Biochemist: How does an antibody grip a surface where charged side chains and exposed backbone lie among small hydrophobic patches? That is the problem at this site on a shikimate dehydrogenase family protein from Actinomycetes.

The target is: MTGPDISGTTRLYAVLGDPVAQVRAPGLLNPLFARLGTDAVVVPVHVRPDGLAEVVRGLMRAGNVDGLLVTVPHKAAVCALVDELGPTAAVTGTANAVRRRVDGRLYAENFDGLGFVRGQQAADETE

The starting Fv, numbered sequentially along each chain, is: VH: EVQLVQSGAEVKKPGSSVKVSCKASGYPLSLSIISWVRQAPGQGLEWMGVIDADEGITNYAQKFQGRVTITADESTSTAYMELSSLRSEDTAVYYCARMVFHFGDVFAYWGQGTLVTVSS VL: NFMLTQPHSVSESPGKTVTISCTRSSGSISSYDVQWYQQRPGSAPTTVIYENVVRPSGVPDRFSGSIDSSSNSASLTISGLKTEDEADYYCQSYDSSSKELVFGGGTKLTVL

Backbone model:
Amino acid sequence: MTGPDISGTTRLYAVLGDPVAQVRAPGLLNPLFARLGTDAVVVPVHVRPDGLAEVVRGLMRAGNVDGLLVTVPHKAAVCALVDELGPTAAVTGTANAVRRRVDGRLYAENFDGLGFVRGQQAADETE
Amino acid sequence: EVQLVQSGAEVKKPGSSVKVSCKASGYPLSLSIISWVRQAPGQGLEWMGVIDADEGITNYAQKFQGRVTITADESTSTAYMELSSLRSEDTAVYYCARMVFHFGDVFAYWGQGTLVTVSS
Amino acid sequence: NFMLTQPHSVSESPGKTVTISCTRSSGSISSYDVQWYQQRPGSAPTTVIYENVVRPSGVPDRFSGSIDSSSNSASLTISGLKTEDEADYYCQSYDSSSKELVFGGGTKLTVL
């Protein structure tokens, strides 16, 4: 598979897991971005549980990181690392996505992968 | 097409247990959050609990804590709800429902329901 | 912990408008979104309103939702009533203190 054409304008999404070799989100979302002409890429990021807080905080401070996808085993722990939980995440105690609000606060909820990307793009001011 | 297909009706004796299955298709169970809701005859909807099928993490309504166990088996794409120490007031239709926040839809897809009758 | 109280039944003639209330007993109705479900006899529920006011695709625009903070209630309004609207209707919200989903007691709508 030919990788996406990545430049300094490309928006980044990271899938956080342990392990990550098997995650399907990049294989599903990256072809969709290419088909839609969206300058974005999903990258798997292998994070051990003891590094999760630092990685989440670091990645979400990066200006070109638009969001995180979260999978096993981090879905519960990530809920403690954000400022707000959506209603599904609140009732389950788990989240599969993190985004940054306009005011900079972090929000976690459960989305399907397409719904998360569409919601993030609608919230962005210049996309 | 997303579908949730539940196991068939059951008749149980008081004091026994029941395990209702909910097979998901059209969407991976491992990406699903599944609630169980019951409805006694002539009564309203009552939330029992939820599972994040990926992590296996559950949250149960206080009323059912200690009697209900919700599980998921990714290999068969099937969620289960087991209710123990059955009483006649547990006679109800039991529904599974996929609750993923798809632009605001909390219970977008419901199973067809499973009637569990508890009688001596 | 709170309850969502709905009228037990409502009835109205075809072509008319009905409003079904859903009153939250404690805490603010505005704290979490309210969903509305329709359940026809013998069927599983289906969503007719979510996020207080939004209709899912395929739900007729004669269904609408609203929130009234002064009465601490949500409402489902159905205009242009049809006989096919005869069903039970449930509101639902989230209780953060107990971390539970809460359904209203349900309203039987009869279209005469």
């Amino acid at each position: 598979m030919t990788g996406p054409d990545i430049s300094g304008t490309t928006r980044l999404y990271a899938v956080l897991g342990d392990p990550v070799a098997q995650v399907r989100a990049p294989g599903l979302l990256n072809p969709l971005f290419a088909r839609l002409g969206t300058d974005a890429v999903v990258v798997p990021v292998h994070v051990r549980p003891d590094g999760l807080a630092e990685v989440v905080r670091g990645l979400m401070r990066a200006g070109n990181v638009d969001g995180l996808l979260v999978t096993v085993p981090h879905k519960a722990a990530v809920c403690a690392l954000v400022d707000e939980l959506g209603p599904t995440a609140a009732v389950t105690g788990t989240a599969n996505a993190v985004r940054r609000r306009v005011d900079g606060r972090l929000y976690a909820e459960n989305f399907d992968g397409l719904g998360f990307v569409r919601g993030q793009q609608a919230a962005d001011e210049t996309e | 097409e997303v579908q949730l297909v539940q196991s068939g009706a059951e008749v149980k004796k008081p004091g026994s247990s029941v395990k209702v299955s909910c097979k998901a298709s059209g969407y991976p169970l491992s990406l699903s959050i599944i609630s169980w809701v019951r409805q006694a005859p002539g009564q309203g909807l009552e939330w029992m609990g939820v599972i994040d099928a990926d992590e296996g993490i559950t949250n149960y309504a206080q009323k059912f804590q200690g009697r209900v166990t919700i599980t998921a088996d990714e290999s068969t794409s099937t969620a289960y709800m087991e209710l123990s120490s059955l009483r006649s007031e547990d006679t109800a239709v039991y529904y599974c429902a996929r609750m993923v926040f798809h632009f605001g839809d909390v219970f977008a897809y419901w199973g067809q329901g499973t009637l569990v009758t508890v009688s001596s | 912990n709170f309850m969502l109280t709905q009228p037990h039944s409502v009835s109205e003639s075809p072509g008319k408008t009905v409003t079904i209330s859903c009153t939250r007993s404690s805490g603010s109705i505005s704290s979490y979104d309210v969903q509305w479900y329709q359940q026809r006899p013998g069927s599983a529920p289906t969503t007719v309103i979510y996020e207080n006011v939004v209709r899912p695709s395929g739900v007729p625009d004669r269904f609408s939702g609203s929130i009234d903070s002064s009465s601490n209630s949500a409402s489902l309004t159905i205009s242009g009533l049809k006989t096919e609207d005869e069903a039970d209707y449930y509101c639902q919200s989230y209780d953060s203190s107990s971390k539970e989903l809460v359904f209203g007691g349900g309203t039987k709508l009869t279209v005469l």

Structural biologist: It has to cover the greasy patches while finding partners for the polar groups it buries. All structures and outcomes here are computed predictions, not measurements.

Biochemist: What happens with heavy-chain Y27→H/I33→R/D52→S?

Structural biologist: The variant ranks far worse than the start. Originally, heavy-chain Y27 rests on target D112, I33 covers target T88, T92 and N110, and D52 forms a salt bridge with target K75 and a hydrogen bond to T94. The variant has no reliable pose. Removing an acid and adding arginine near a lysine may be costly, but no mutation can be blamed individually.

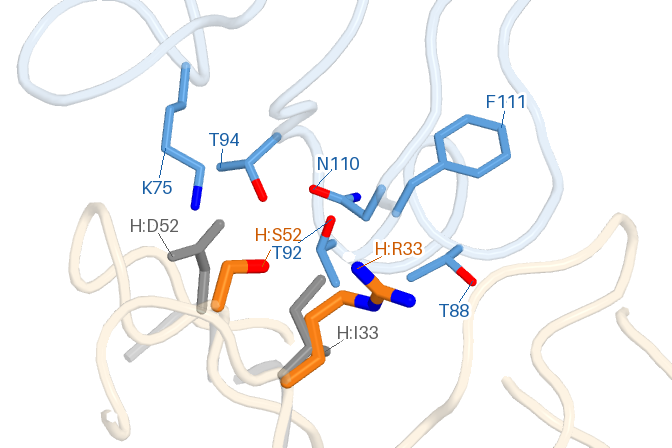
Heavy-chain I33→R/D52→S is overlaid on the earlier pose near target K75, T92 and N110, with old side chains gray, new ones orange and target residues blue. Dashes in these pictures mark polar contacts in a single prediction; some don't hold up in repeat predictions, and the text doesn't count them.

Biochemist: And light-chain Y94→F?

Structural biologist: It is a better predicted binder and becomes the running best. Phenylalanine keeps the packing against target A90 and V91 but gives up a hydrogen bond to the A90 backbone. Perhaps that bond does not repay the cost of stripping water from the hydroxyl.

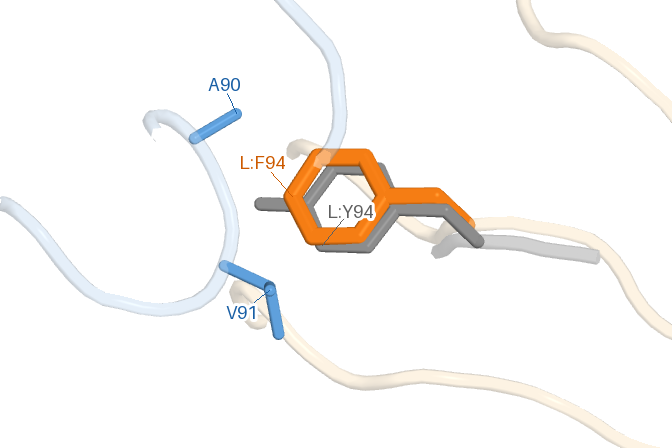
Light-chain Y94→F is shown beside target A90 and V91.

Biochemist: What about heavy-chain F101→I, in CDR-H3?

Structural biologist: The predicted effect is negative, so phenylalanine stays. Both side chains lie against target E109 and F111, so the contacts do not explain the difference.

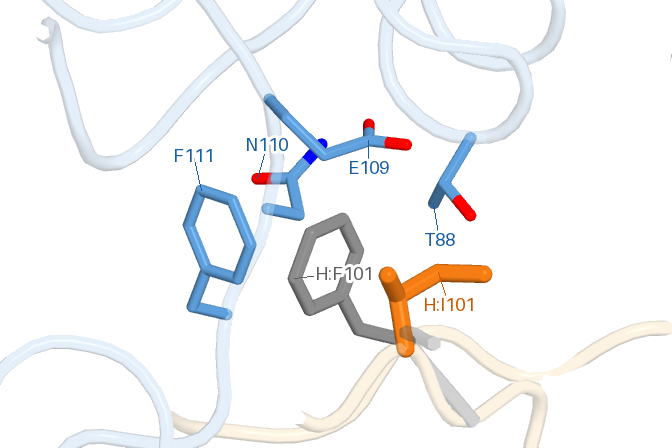
Heavy-chain F101→I appears with target E109 and F111.

Biochemist: How does heavy-chain I57→E fare?

Structural biologist: It ranks far worse and is dropped. This CDR-H2 isoleucine leans on target T94, while the glutamate variant cannot be placed with confidence. A plausible cause is putting a charge where nonpolar packing is preferred.

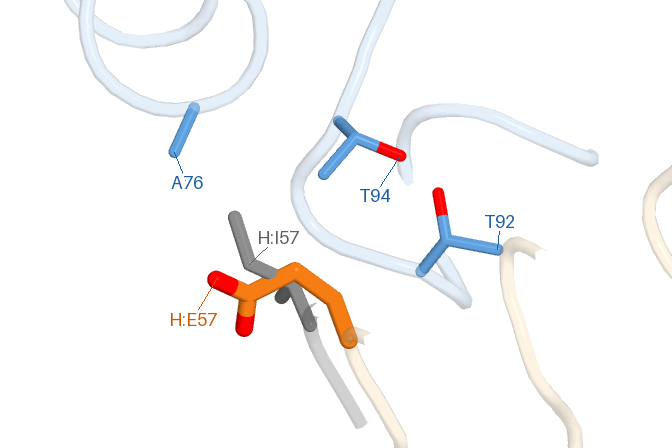
Heavy-chain I57→E is drawn with target A76, T92 and T94.

Biochemist: Take heavy-chain I33→D/light-chain F94→Y.

Structural biologist: That pair is computed to be strongly unfavorable, and its pose is uncertain. The light-chain mutation undoes the earlier gain beside target A90 and V91. Aspartate may add a penalty by bringing charge to where isoleucine covers target T88 and T92. Neither is kept.

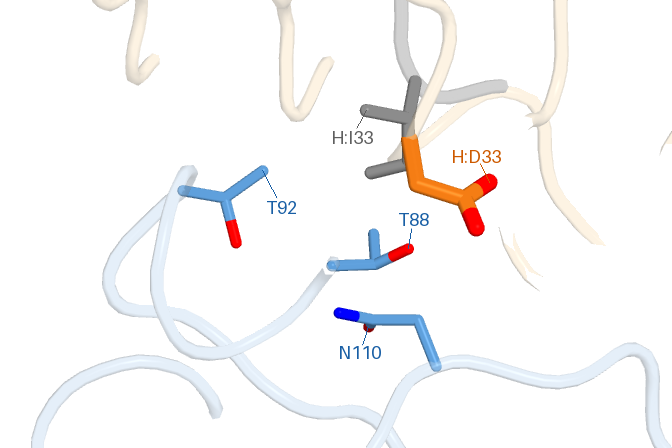
Heavy-chain I33→D is shown near target T88, T92 and N110.

Biochemist: What does heavy-chain E55→Y do?

Structural biologist: It gives a much poorer predicted binder. In the running best, this CDR-H2 glutamate lies along target V72, P73 and K75 and hydrogen-bonds to the K75 backbone. Tyrosine yields no dependable pose. I infer that a carboxylate suits this spot, accepting a backbone hydrogen bond close to a positive charge.

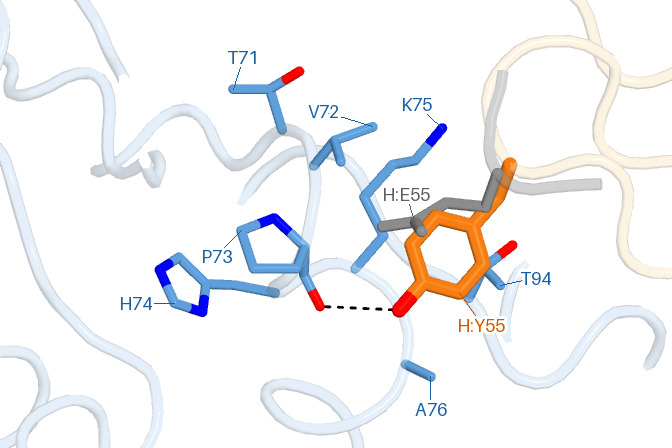
Heavy-chain E55→Y appears beside target V72, P73 and K75.

Biochemist: And heavy-chain D54→E/light-chain K99→R?

Structural biologist: The predicted effect is positive, and both carry forward. Glutamate, a methylene longer, keeps the salt bridge to target K75 while adding a hydrogen bond to T71 and packing against V72. In CDR-L3, lysine only grazes target A90 and V91, whereas arginine hydrogen-bonds to the backbone of both and of T92. Either mutation, or both, could supply the gain.

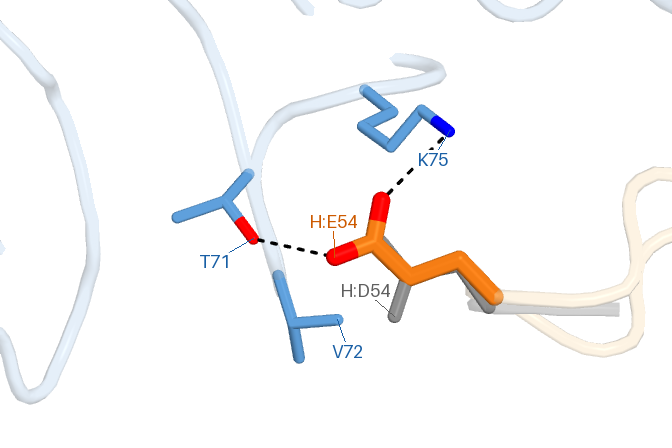
Heavy-chain D54→E is drawn with target T71, V72 and K75.

Biochemist: What about heavy-chain Y27→E/I33→S/E54→K?

Structural biologist: It ranks far below the running best. Heavy-chain E27 loses tyrosine's contact with target D112, and S33 scarcely reaches target T92 and N110. Heavy-chain K54 still touches target V72 but lacks the bonds to T71 and K75, and heavy-chain E55 slips off target V72 and P73. Charge repulsion and lost packing may both contribute.

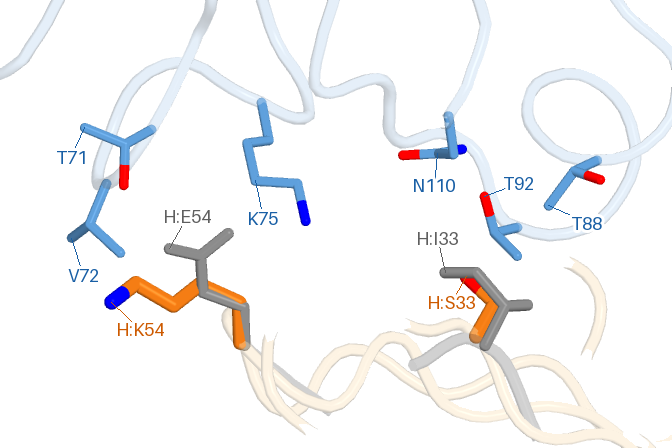
Heavy-chain I33→S/E54→K is shown with target V72, K75, T92 and N110.

Biochemist: Consider heavy-chain E55→Y/heavy-chain F103→M/light-chain F94→N.

Structural biologist: This is a far poorer predicted binder, so nothing carries forward. Tyrosine preserves glutamate's packing, but its backbone hydrogen bond goes to target P73 instead of K75. Methionine retains target G119 while losing target R99 and F111, and asparagine meets target P87 and V91 rather than A90 and V91. Heavy-chain H102 also loses its hydrogen bond to target D112. These effects cannot be separated.

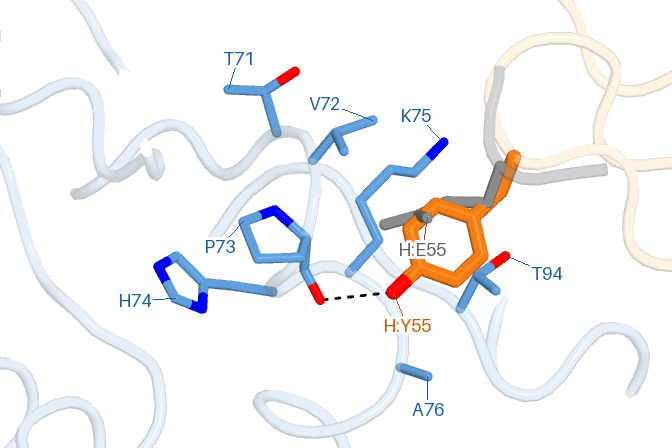
Heavy-chain E55→Y is pictured against target V72, P73 and K75.

Biochemist: How about heavy-chain I33→H/heavy-chain F101→L/light-chain V54→K?

Structural biologist: It ranks better and becomes the running best. Histidine gives up target T88 but stays against T92 and N110, adding a hydrogen bond to N110. In the preceding best's model, heavy-chain F101 touches target P87 and pairs backbone to backbone with N110. Leucine keeps that pairing, extends it to target D112, and nestles against T88, E109 and F111.

Nearby, heavy-chain R98 gains a salt bridge to target D112 and heavy-chain M99 settles on target T88 and V91, though some packing elsewhere is lost. Light-chain position 54 has no persistent contact either way. CDR-H3 may simply seat better, but the credit belongs to the set.

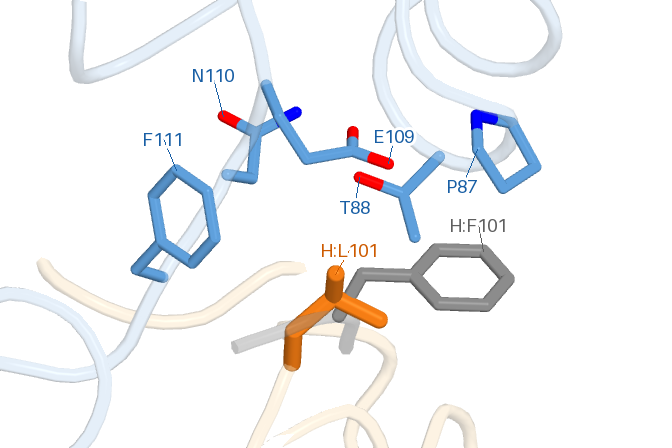
Heavy-chain F101→L appears among target P87, T88, E109, N110 and F111.

Biochemist: What comes of heavy-chain E55→F/heavy-chain L101→Q/light-chain R99→K?

Structural biologist: The predicted effect is strongly negative. Phenylalanine loses target V72 and the hydrogen bond to the K75 backbone. Glutamine gains a hydrogen bond to target E109 but loses T88 and the backbone link to D112. Lysine merely brushes target A90 and V91, where arginine bonds to the backbone. The lost backbone bonds probably outweigh the new one to a charged residue.

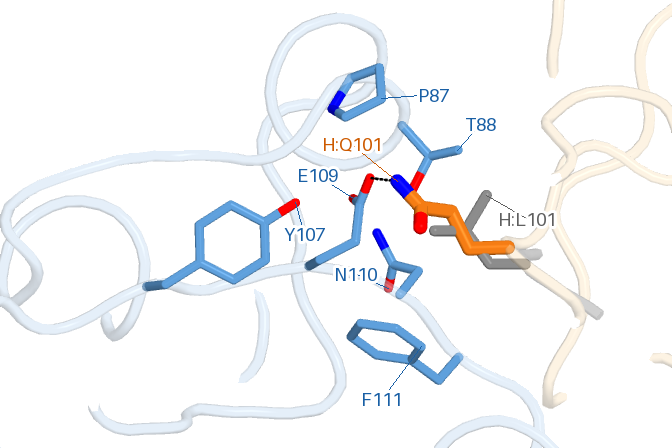
Heavy-chain L101→Q is drawn near target T88, E109 and F111.

Biochemist: And heavy-chain E54→W alone?

Structural biologist: It is computed to be highly unfavorable. Tryptophan touches target V72 but replaces neither the T71 hydrogen bond nor the K75 salt bridge. Heavy-chain E55 also loses its backbone bond and much of its packing, suggesting that the bulky ring disturbs its neighbor too.

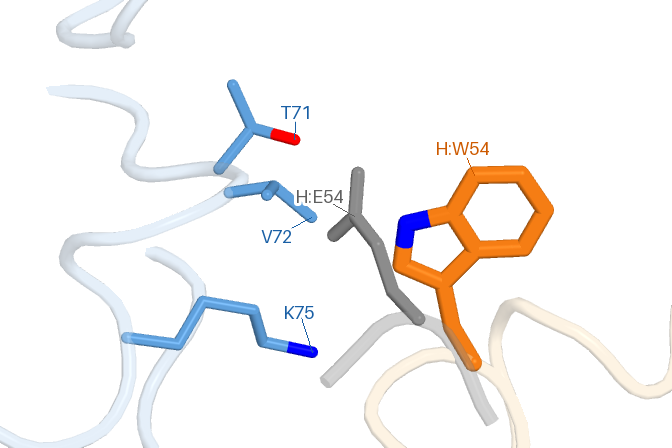
Heavy-chain E54→W is shown beside target T71, V72 and K75.

Biochemist: What does heavy-chain N59→W do?

Structural biologist: It ranks much worse. Asparagine hydrogen-bonds to the backbone of target V91, whereas tryptophan only rests against that residue. The pose shifts, and heavy-chain D52, E54 and E55 each lose packing. Target R99 gains a salt bridge with light-chain E51 but also comes near the like-charged light-chain K54. The ring seems too large for this spot.

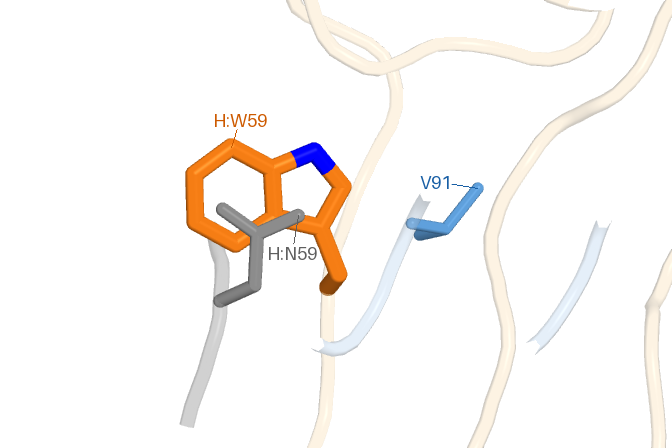
Heavy-chain N59→W appears next to target V91.

Biochemist: How does heavy-chain E54→S/light-chain R99→F fare?

Structural biologist: It is a much poorer predicted binder, and the running best stands. Serine offers target K75 a hydrogen bond in place of a salt bridge and no longer reaches T71 or V72. Phenylalanine's ring cannot reproduce arginine's hydrogen bonds to target A90 and V91. Both losses plausibly matter.

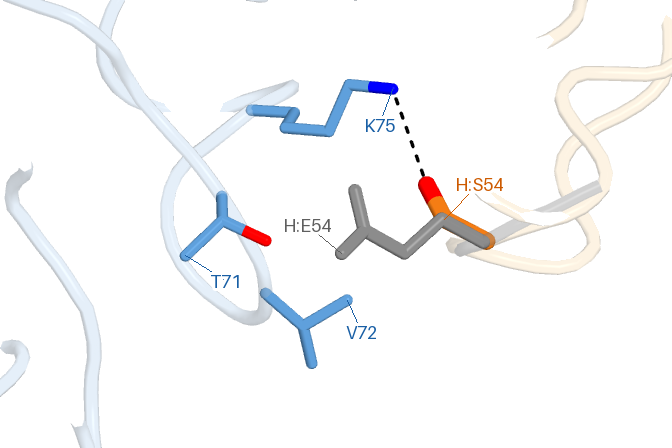
Heavy-chain E54→S is pictured with target T71, V72 and K75.

Biochemist: Which design is best overall?

Structural biologist: The one carrying heavy-chain I33→H/D54→E/F101→L and light-chain V54→K/Y94→F/K99→R. It ranks far better than the start, and its interface is confidently predicted.

Its sequence is: VH: EVQLVQSGAEVKKPGSSVKVSCKASGYPLSLSHISWVRQAPGQGLEWMGVIDAEEGITNYAQKFQGRVTITADESTSTAYMELSSLRSEDTAVYYCARMVLHFGDVFAYWGQGTLVTVSS VL: NFMLTQPHSVSESPGKTVTISCTRSSGSISSYDVQWYQQRPGSAPTTVIYENVKRPSGVPDRFSGSIDSSSNSASLTISGLKTEDEADYYCQSFDSSSRELVFGGGTKLTVL

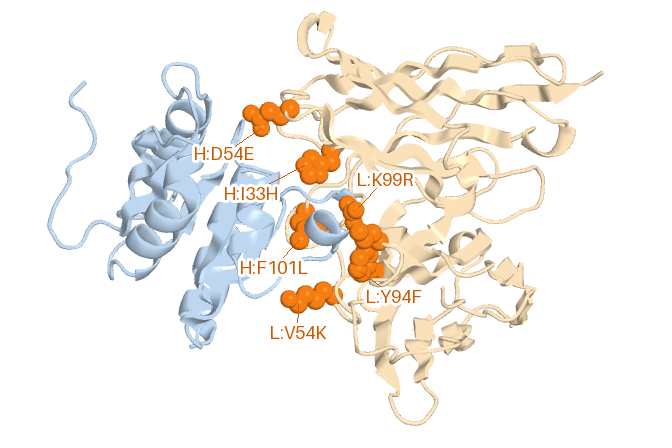
The final complex shows the target in pale blue and the binder in pale orange, with side chains that differ from the start as orange spheres.

Biochemist: So what does this target want from a binder?

Structural biologist: The predictions favor an acidic CDR-H2 around target K75, made of heavy-chain D52, E54 and E55, with nonpolar heavy-chain I57 against target T94. Around target V91, they favor packing from light-chain F94 and backbone hydrogen bonds from heavy-chain N59 and light-chain R99. Along target E109 to D112, they favor hydrogen bonding from heavy-chain H33 and H102, a salt bridge from heavy-chain R98, and leucine at heavy-chain 101. Support for heavy-chain H33 and L101 and light-chain R99 comes only from combined mutations.

The same predictions argue against swapping those acids for aromatic, basic or small residues, putting a charge at heavy-chain 57 or possibly 33, and placing isoleucine at heavy-chain 101 or a bulky ring at heavy-chain 59.